Reshaping a minibinder against a Paenibacillus immunity protein

Our target was an immunity MXAN-0049 domain-containing protein from Paenibacillus, possibly just one domain of it. The site centred on a helix bearing target residues L147, A150, E151, L154 and R155.

Let me hold that sequence position by position against the chain itself.

The target sequence: MAVEYFSLEHDQRLEAIGSSITFPEQVVQGFEHAEDSRTVFVKPERKQGYSCIIEHPVFLVSDEIQRIFSGFAPNMKSKTVHVINPNISSQDTYYLLDIPEIDCISSTHATIEKGFVKKLVIREEPVENQPIFKIKSLIRPSLVVRLDVAEALLRTSLYGLKIQRILTEAGVEHE

The starting binder, 70 residues long: NDERYDEQIEAAIQVLPAAIEYYKKKGFSSKEAKKALEFFAPILENYKKNGGSSEDADKILKQLKEFLAQ

Folding the sequences together gives this model.
């Protein structure tokens, strides 16, 4: 069996904290447009807890995840987003990462309806040297890690993070 | 707060089968592979002991114990 891959997603059983934060447009546009460091605030009427991942409007990861990622992708660049929640007197640092976005969706095995991926299957060849990447999609990229990165993540706090195995062409074709 | 979710266990269920299969196929030293994976057996057993109920967790724990016993 070829090397396996896993998506990192927000655990939807918890309320997504990104919707409670006002982000500058430059941060929303992603790594290339963002400032090196930016402070943002949780909206005044919102009570938002902690999560180690923010998916919307842009992928942001906790310091713990960023440290693991940098061990596997040492040339990956990062920018800092400091999230202040005055409602609970908290400050949490998140990282916006220069993660490659790769066209790897299997046209043969994946199912896409109205621009949404209904069944995600990836081709291994475009990503064979990538420990951490985003899947280029019509609506929203998915954050993906290789098996070795996923295994390292298991040893940390994963509060608010769902890790899910992704199907590959080799996996589908050999089963 | 009883609304906490066991994300580590759920992630382990997703990741450990692939890790075990990878170590078996790569022919890594059984000592090195076992040392990397032995960390997770007590975590899965504690999940069950504290009232966790999952066929997937039971299956993974069995797979892990069988791998570690080789």
């Amino acid at each position: 069996m070829a090397v396996e891959y896993f998506s990192l997603e927000h655990d939807q059983r918890l309320e997504a904290i990104g919707s409670s934060i006002t982000f500058p447009e430059q941060v929303v546009q992603g790594f290339e447009h963002a400032e090196d460091s930016r402070t943002v605030f949780v909206k005044p009427e919102r009570k938002q807890g902690y999560s180690c991942i923010i998916e919307h409007p842009v992928f942001l990861v906790s310091d713990e995840i960023q440290r693991i990622f940098s061990g596997f992708a040492p040339n990956m660049k990062s920018k800092t987003v400091h999230v202040i929640n005055p409602n609970i007197s908290s400050q949490d640092t998140y990282y916006l990462l220069d993660i490659p976005e790769i066209d790897c969706i299997s046209s043969t095995h994946a199912t896409i309806e109205k621009g949404f991926v209904k069944k995600l299957v990836i081709r291994e060849e475009p990503v064979e040297n990538q420990p951490i990447f985003k899947i280029k999609s019509l609506i929203r990229p998915s954050l993906v890690v290789r098996l070795d990165v996923a295994e390292a993540l298991l040893r940390t706090s994963l509060y608010g993070l769902k890790i899910q195995r992704i199907l590959t062409e080799a996996g589908v074709e050999h089963e | 707060n009883d609304e906490r979710y066991d994300e580590q266990i759920e992630a382990a269920i997703q990741v450990l089968p692939a890790a075990i299969e990878y170590y078996k196929k790569k022919g890594f030293s059984s000592k090195e592979a076992k040392k990397a994976l032995e960390f997770f057996a007590p975590i899965l057993e504690n999940y069950k002991k504290n009232g966790g109920s999952s066929e997937d967790a039971d299956k993974i724990l069995k797979q892990l114990k069988e791998f570690l016993a080789q």

Around that helix lay target strand residues F6 and L161 to R165, and loops carrying D11, R13, L14, L158 and Y159. The binder met this surface with its first helix and part of its second. A script chose the swaps, always starting from the best design so far, which I will call the template. Every structure and binding effect here was computed, and none was measured.

Design 1. We began with A to M at position 12 and A to S at position 19, both on the first helix. A12 had only grazed the target's L154, and A19 its L147 and E151. Between the template and this variant, the better predicted binder was the variant. M12 lay against L154, and S19 hydrogen bonded to E151. A longer nonpolar chain suits a leucine and a hydroxyl suits a carboxylate, so either could have helped. Both were carried forward.

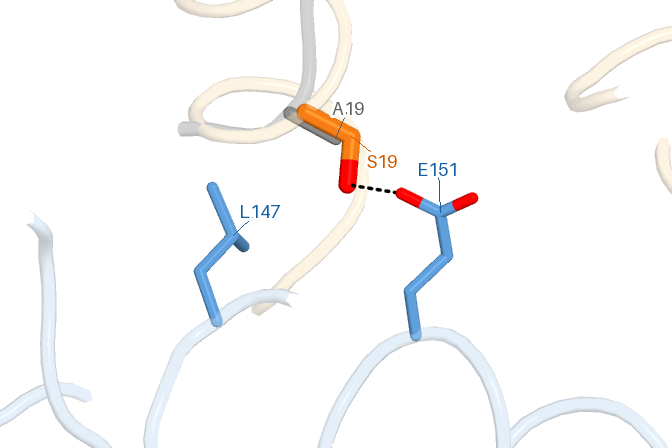
A to S at position 19 beside target L147 and E151, with the old side chain gray, the new one orange and target residues blue. Throughout, dashed lines are the polar contacts of just the one model drawn; the text follows the consensus of the predictions, so the two can differ.

Design 2. Next came V to T at position 15 and K to P at position 25. V15 had nestled among the target's F6, A150 and L154, while K25 just brushed its M1. Predicted affinity turned out far lower. The binder took a different pose, with T15 against target S37 and R38 and hydrogen bonded to T39, and P25 without a lasting contact. A hydroxyl in a nonpolar hollow and a proline in a helix were both plausible culprits.

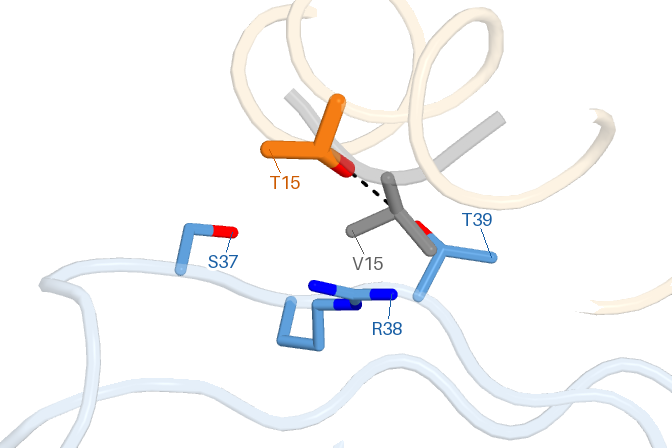
V to T at position 15, with the old binder laid onto the new pose near target S37, R38 and T39.

Design 3. Here the swaps were Y to K at position 23 and, on the second helix, A to I at position 36. Y23 had rested on the target's E151 and hydrogen bonded to it, and the backbone of A36 had bonded to R155. The result was predicted to bind about as tightly as the template. K23 made a salt bridge with E151, but I36 scarcely reached E151 or R155, and the binder's E32 came near the like-charged E151. Gains and losses may have cancelled, and the template stayed.

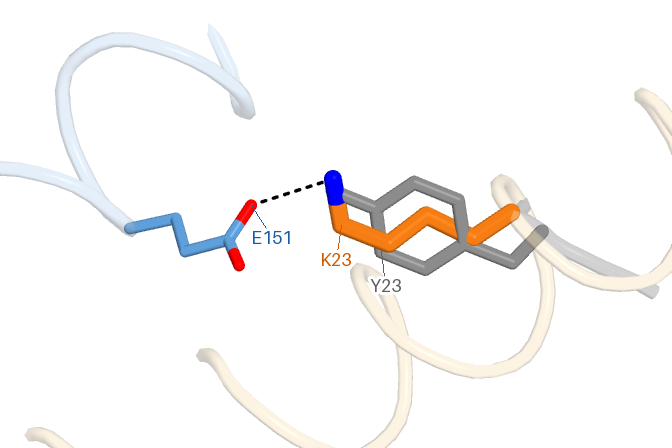
Y to K at position 23, with target E151.

Design 4. This design combined Y to F at position 5, E to Y at 10, M to F at 12 and A to M at 36. Y5 had leaned on the target's R13 and L14, and E10 had paired with R13, close to the like-charged D11. M12 had covered L154, and A36 had its backbone bond to R155. Of the two, the template was the better predicted binder. F5 had no stable contact, Y10 turned to K162 and Q164, F12 stayed on L154, and M36 hardly touched the target. Losing the contacts with R13 may have hurt, though no single swap could be blamed.

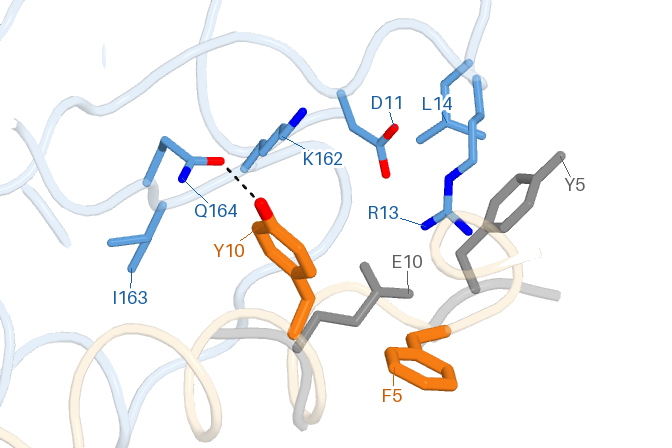
E to Y at position 10 and Y to F at position 5, with target D11, R13, L14 and K162 to Q164.

Design 5. Then came E to M at position 7 and Y to H at position 23. E7 had sat against the target's L158 and the like-charged D11, bonding to the backbone of G160, while Y23 bonded to E151. Computed affinity was essentially unchanged. M7 spread over D11, L14, Y159 and G160, and H23 kept a hydrogen bond to E151. The binder's Y5 and Q8 lost contacts, however, perhaps offsetting any relief from repulsion. Neither swap was kept.

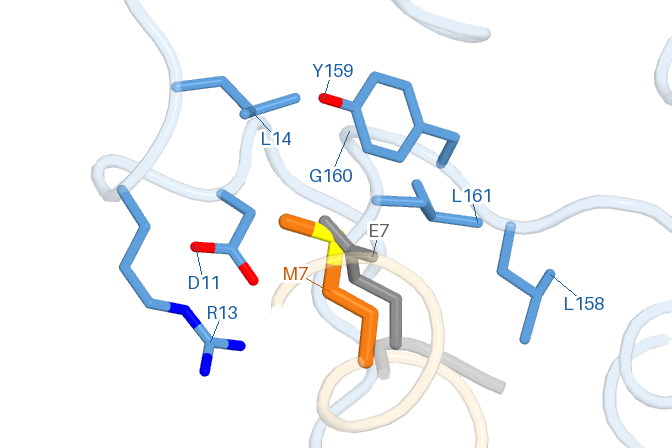
E to M at position 7, with target D11, R13, L14 and L158 to L161.

Design 6. We looked at E to L at position 3 and P to S at position 42, where neither old residue had a steady hold on the target. This binder was modelled as about as tight as the template. The new residues made no lasting contact either. Elsewhere, S19 lost its bond to the target's E151, and A36 and F39 let go of R155, so the contacts did not explain the tie. The template remained.

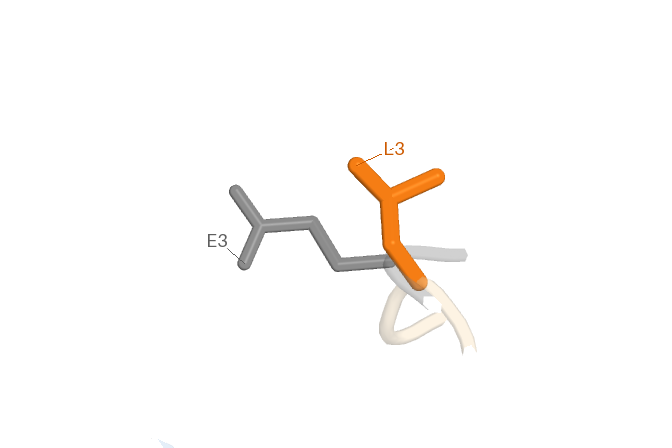
E to L at position 3, with no target residue close enough to be drawn.

Design 7. The swaps were E to L at position 3, E to I at 7, Y to K at 23 and K to E at 25. E3 had been free of the target, E7 beside its D11, L158 and G160, Y23 on E151, and K25 just within reach of M1. Set against the template, the variant was the better predicted binder. L3 now lay on R13 and L14, which the binder's Y5 vacated, and I7 on D11, L158 and Y159. K23 formed a salt bridge with E151, and E25 rested on M1. Nonpolar chains probably suited these loops better than acids near D11. But L3, K23 and an uncharged position 7 had each appeared in a tie, so the credit belonged to the combination, which became the template.

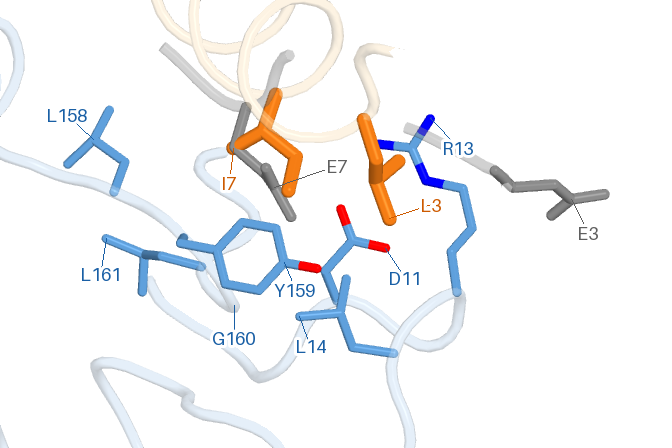
E to I at position 7 and E to L at position 3, with target D11, R13, L14 and L158 to L161.

Design 8. Now we had R to Y at position 4, A to D at 11, K to Q at 26 and A to L at 36. R4 had lain on the target's Y159 and A11 on I163, while K26 skimmed M1 and A36 bonded to R155. Predicted affinity came out about the same. Y4 kept Y159 and bonded to S157, and the binder's D11 bonded to the backbone of I163. Against that, Q26 had no contact, L36 gave up the bond to R155, and I7 left L158 and Y159. It looked like an even trade, and nothing was retained.

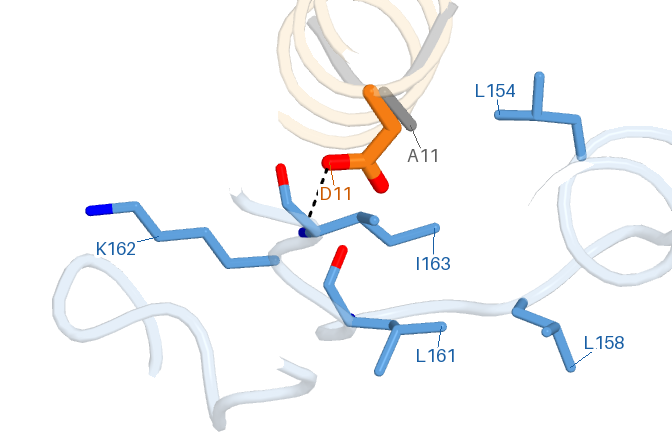
A to D at position 11, with target L154, L158 and L161 to I163.

Design 9. This one paired Q to E at position 14 with S to A at position 19. Q14 had lain along the target's I163 and Q164 and bonded to the backbone of R165, and S19 had bonded to E151. The variant was expected to bind about as well as the template, which stayed. E14 preserved the backbone bond while touching F6, Q164 and R165, and A19 simply rested on E151. The serine's hydrogen bond thus seemed dispensable, unless E14 made up for it.

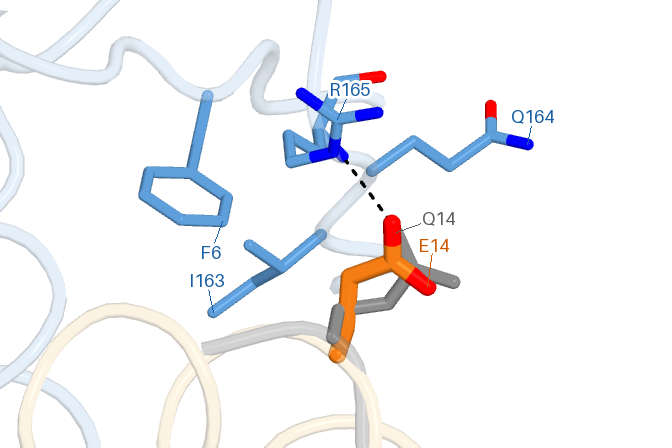
Q to E at position 14, with target F6, I163, Q164 and R165.

Design 10. Consider A to I at position 41, on the second helix, and I to L at position 60, on the third. Neither old residue had steady contact with the target. Of template and variant, the predictions preferred the variant. The new residues stayed off the target too, so contacts offered no explanation, although better packing within the binder was a possibility. Both swaps went forward.

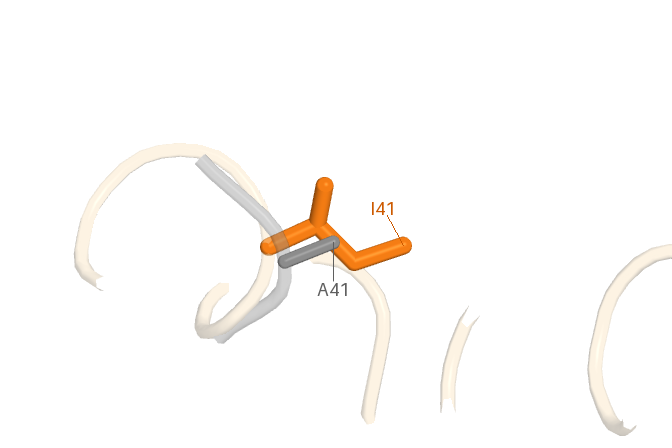
A to I at position 41, with no target residue near enough to be drawn.

Design 11. Next were N to S at position 1, at the binder's tip, and I to V at position 43, on the second helix, both without regular target contact. Modelled affinity barely moved. S1 and V43 were likewise uninvolved, as one might expect of mild changes outside the interface. We kept the template.

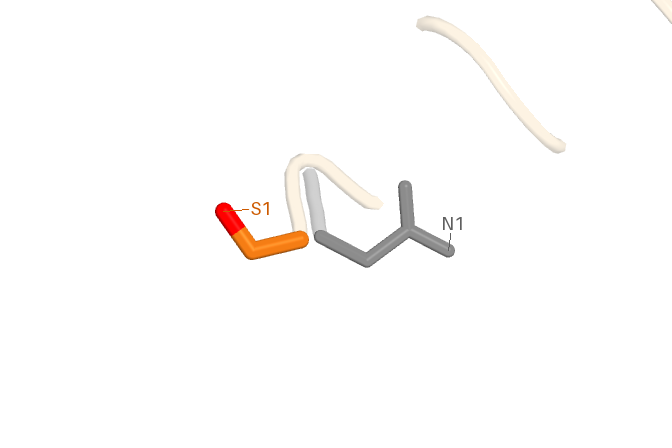
N to S at position 1, with no target residue in drawing range.

Design 12. Here came Y to Q at position 5 and Q to M at position 8. By now Y5 had no steady contact, and Q8 only grazed the target's L154. The resulting binder was predicted to be about as tight as the template. Q5 remained free, while M8 settled on L158, a reasonable nonpolar match that apparently added little. Neither was adopted.

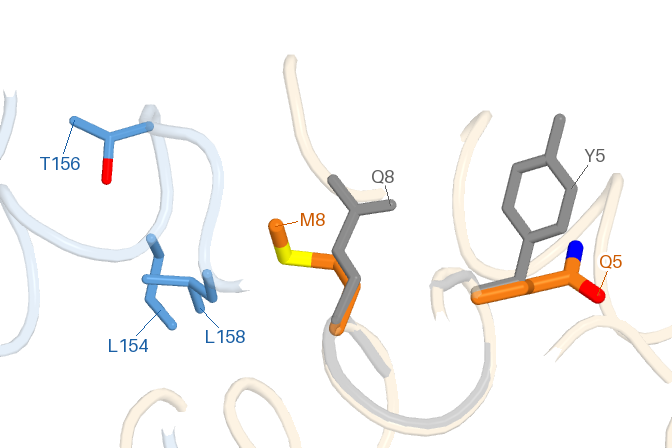
Q to M at position 8 and Y to Q at position 5, with target L154, T156 and L158.

Design 13. The swaps were L to V at position 3 and K to Q at position 35. L3 had covered the target's R13 and L14, and K35 had brushed R155. Neither template nor variant emerged as the better predicted binder. V3 held the same partners, Q35 had none, and the binder's I7 shifted from L158 and Y159 to L14 and G160. A smaller nonpolar chain seemed sufficient at position 3, but the template stood.

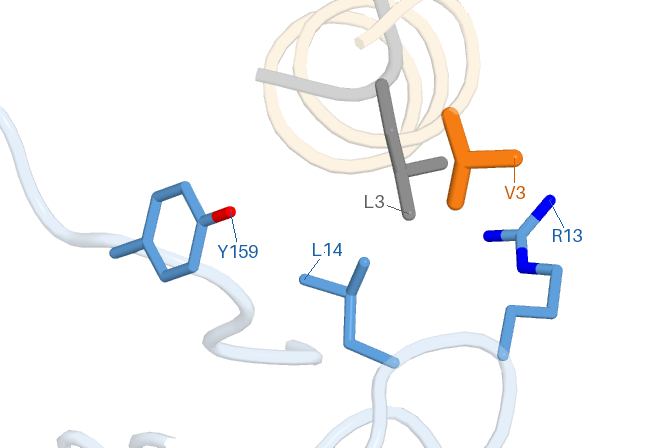
L to V at position 3, with target R13, L14 and Y159.

Design 14. Then we had Q to R at position 8 and E to D at position 10. Q8 had been at the edge of the target's L154, and E10 had paired with R13 near D11. Computed affinity was again about level. R8 bonded to the backbone of L154, and D10 kept the salt bridge without the close approach to D11, while I7 shifted as in the previous design. Either acid appeared able to serve R13. The template was unchanged.

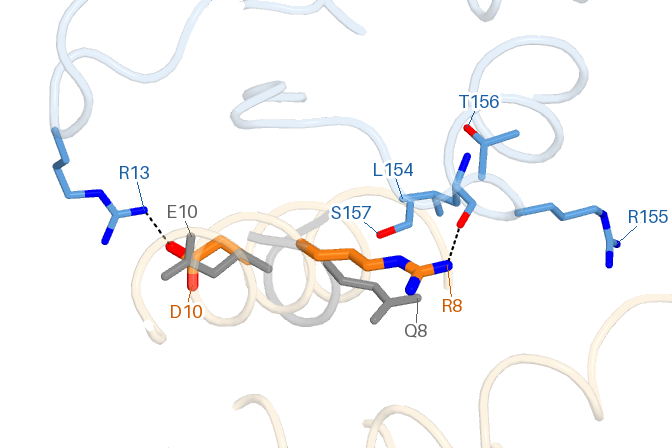
Q to R at position 8 and E to D at position 10, with target R13 and L154 to S157.

Design 15. This design made L to W at position 16 and K to R at position 23. L16 had pressed on the target's L154, and K23 had paired with E151. The result was a far looser predicted binder than the template. R23 retained the salt bridge, but W16 had no stable contact. The binder's A18 lost L147 and A36 lost its bond to R155, although Q8 gained bonds to the target backbone. I suspect the bulky tryptophan disturbed the fit, but it was never tested alone.

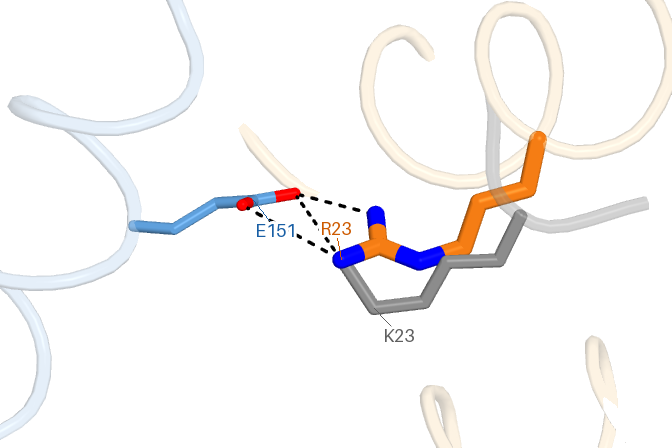
K to R at position 23, with target E151.

The best overall was design 10, carrying the swaps from designs 1, 7 and 10. It was predicted to bind far better than the start, with a confidently modelled interface.

Its sequence: NDLRYDIQIEAMIQVLPASIEYKKEKGFSSKEAKKALEFFIPILENYKKNGGSSEDADKLLKQLKEFLAQ

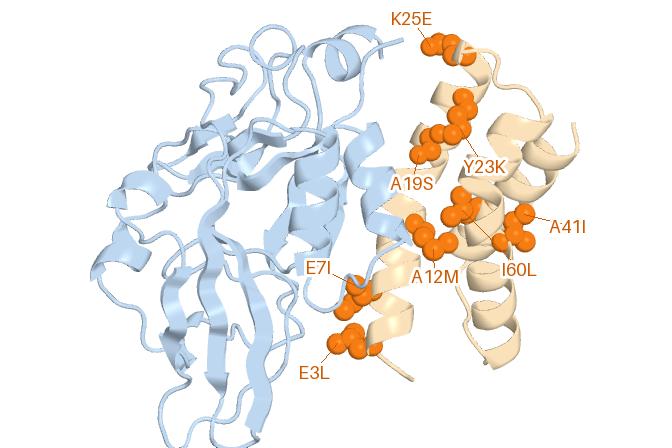
The final complex, with the target pale blue, the binder pale orange and side chains that differ from the start as orange spheres.

So what did this target want? The predictions favored nonpolar cover for its L154, supplied by the binder's M12, V15, L16 and F40, with A18 and Y22 on L147. They favored nonpolar chains at binder positions 3 and 7, against the loops bearing L14 and Y159. Around these, the preferred designs placed an acid at 10 for the target's R13, Q or E at 14 for the backbone of R165, and a hydrogen bond donor or positive charge at 23 for E151. Alanine at 36 kept a backbone bond to R155 that larger residues lost, though that loss could be tolerated. Away from the interface, the predictions favored I41 with L60. The swaps to avoid, each seen only in combination, were threonine at 15 with proline at 25, tryptophan at 16 with arginine at 23, and the set that replaced the acid at 10 with tyrosine.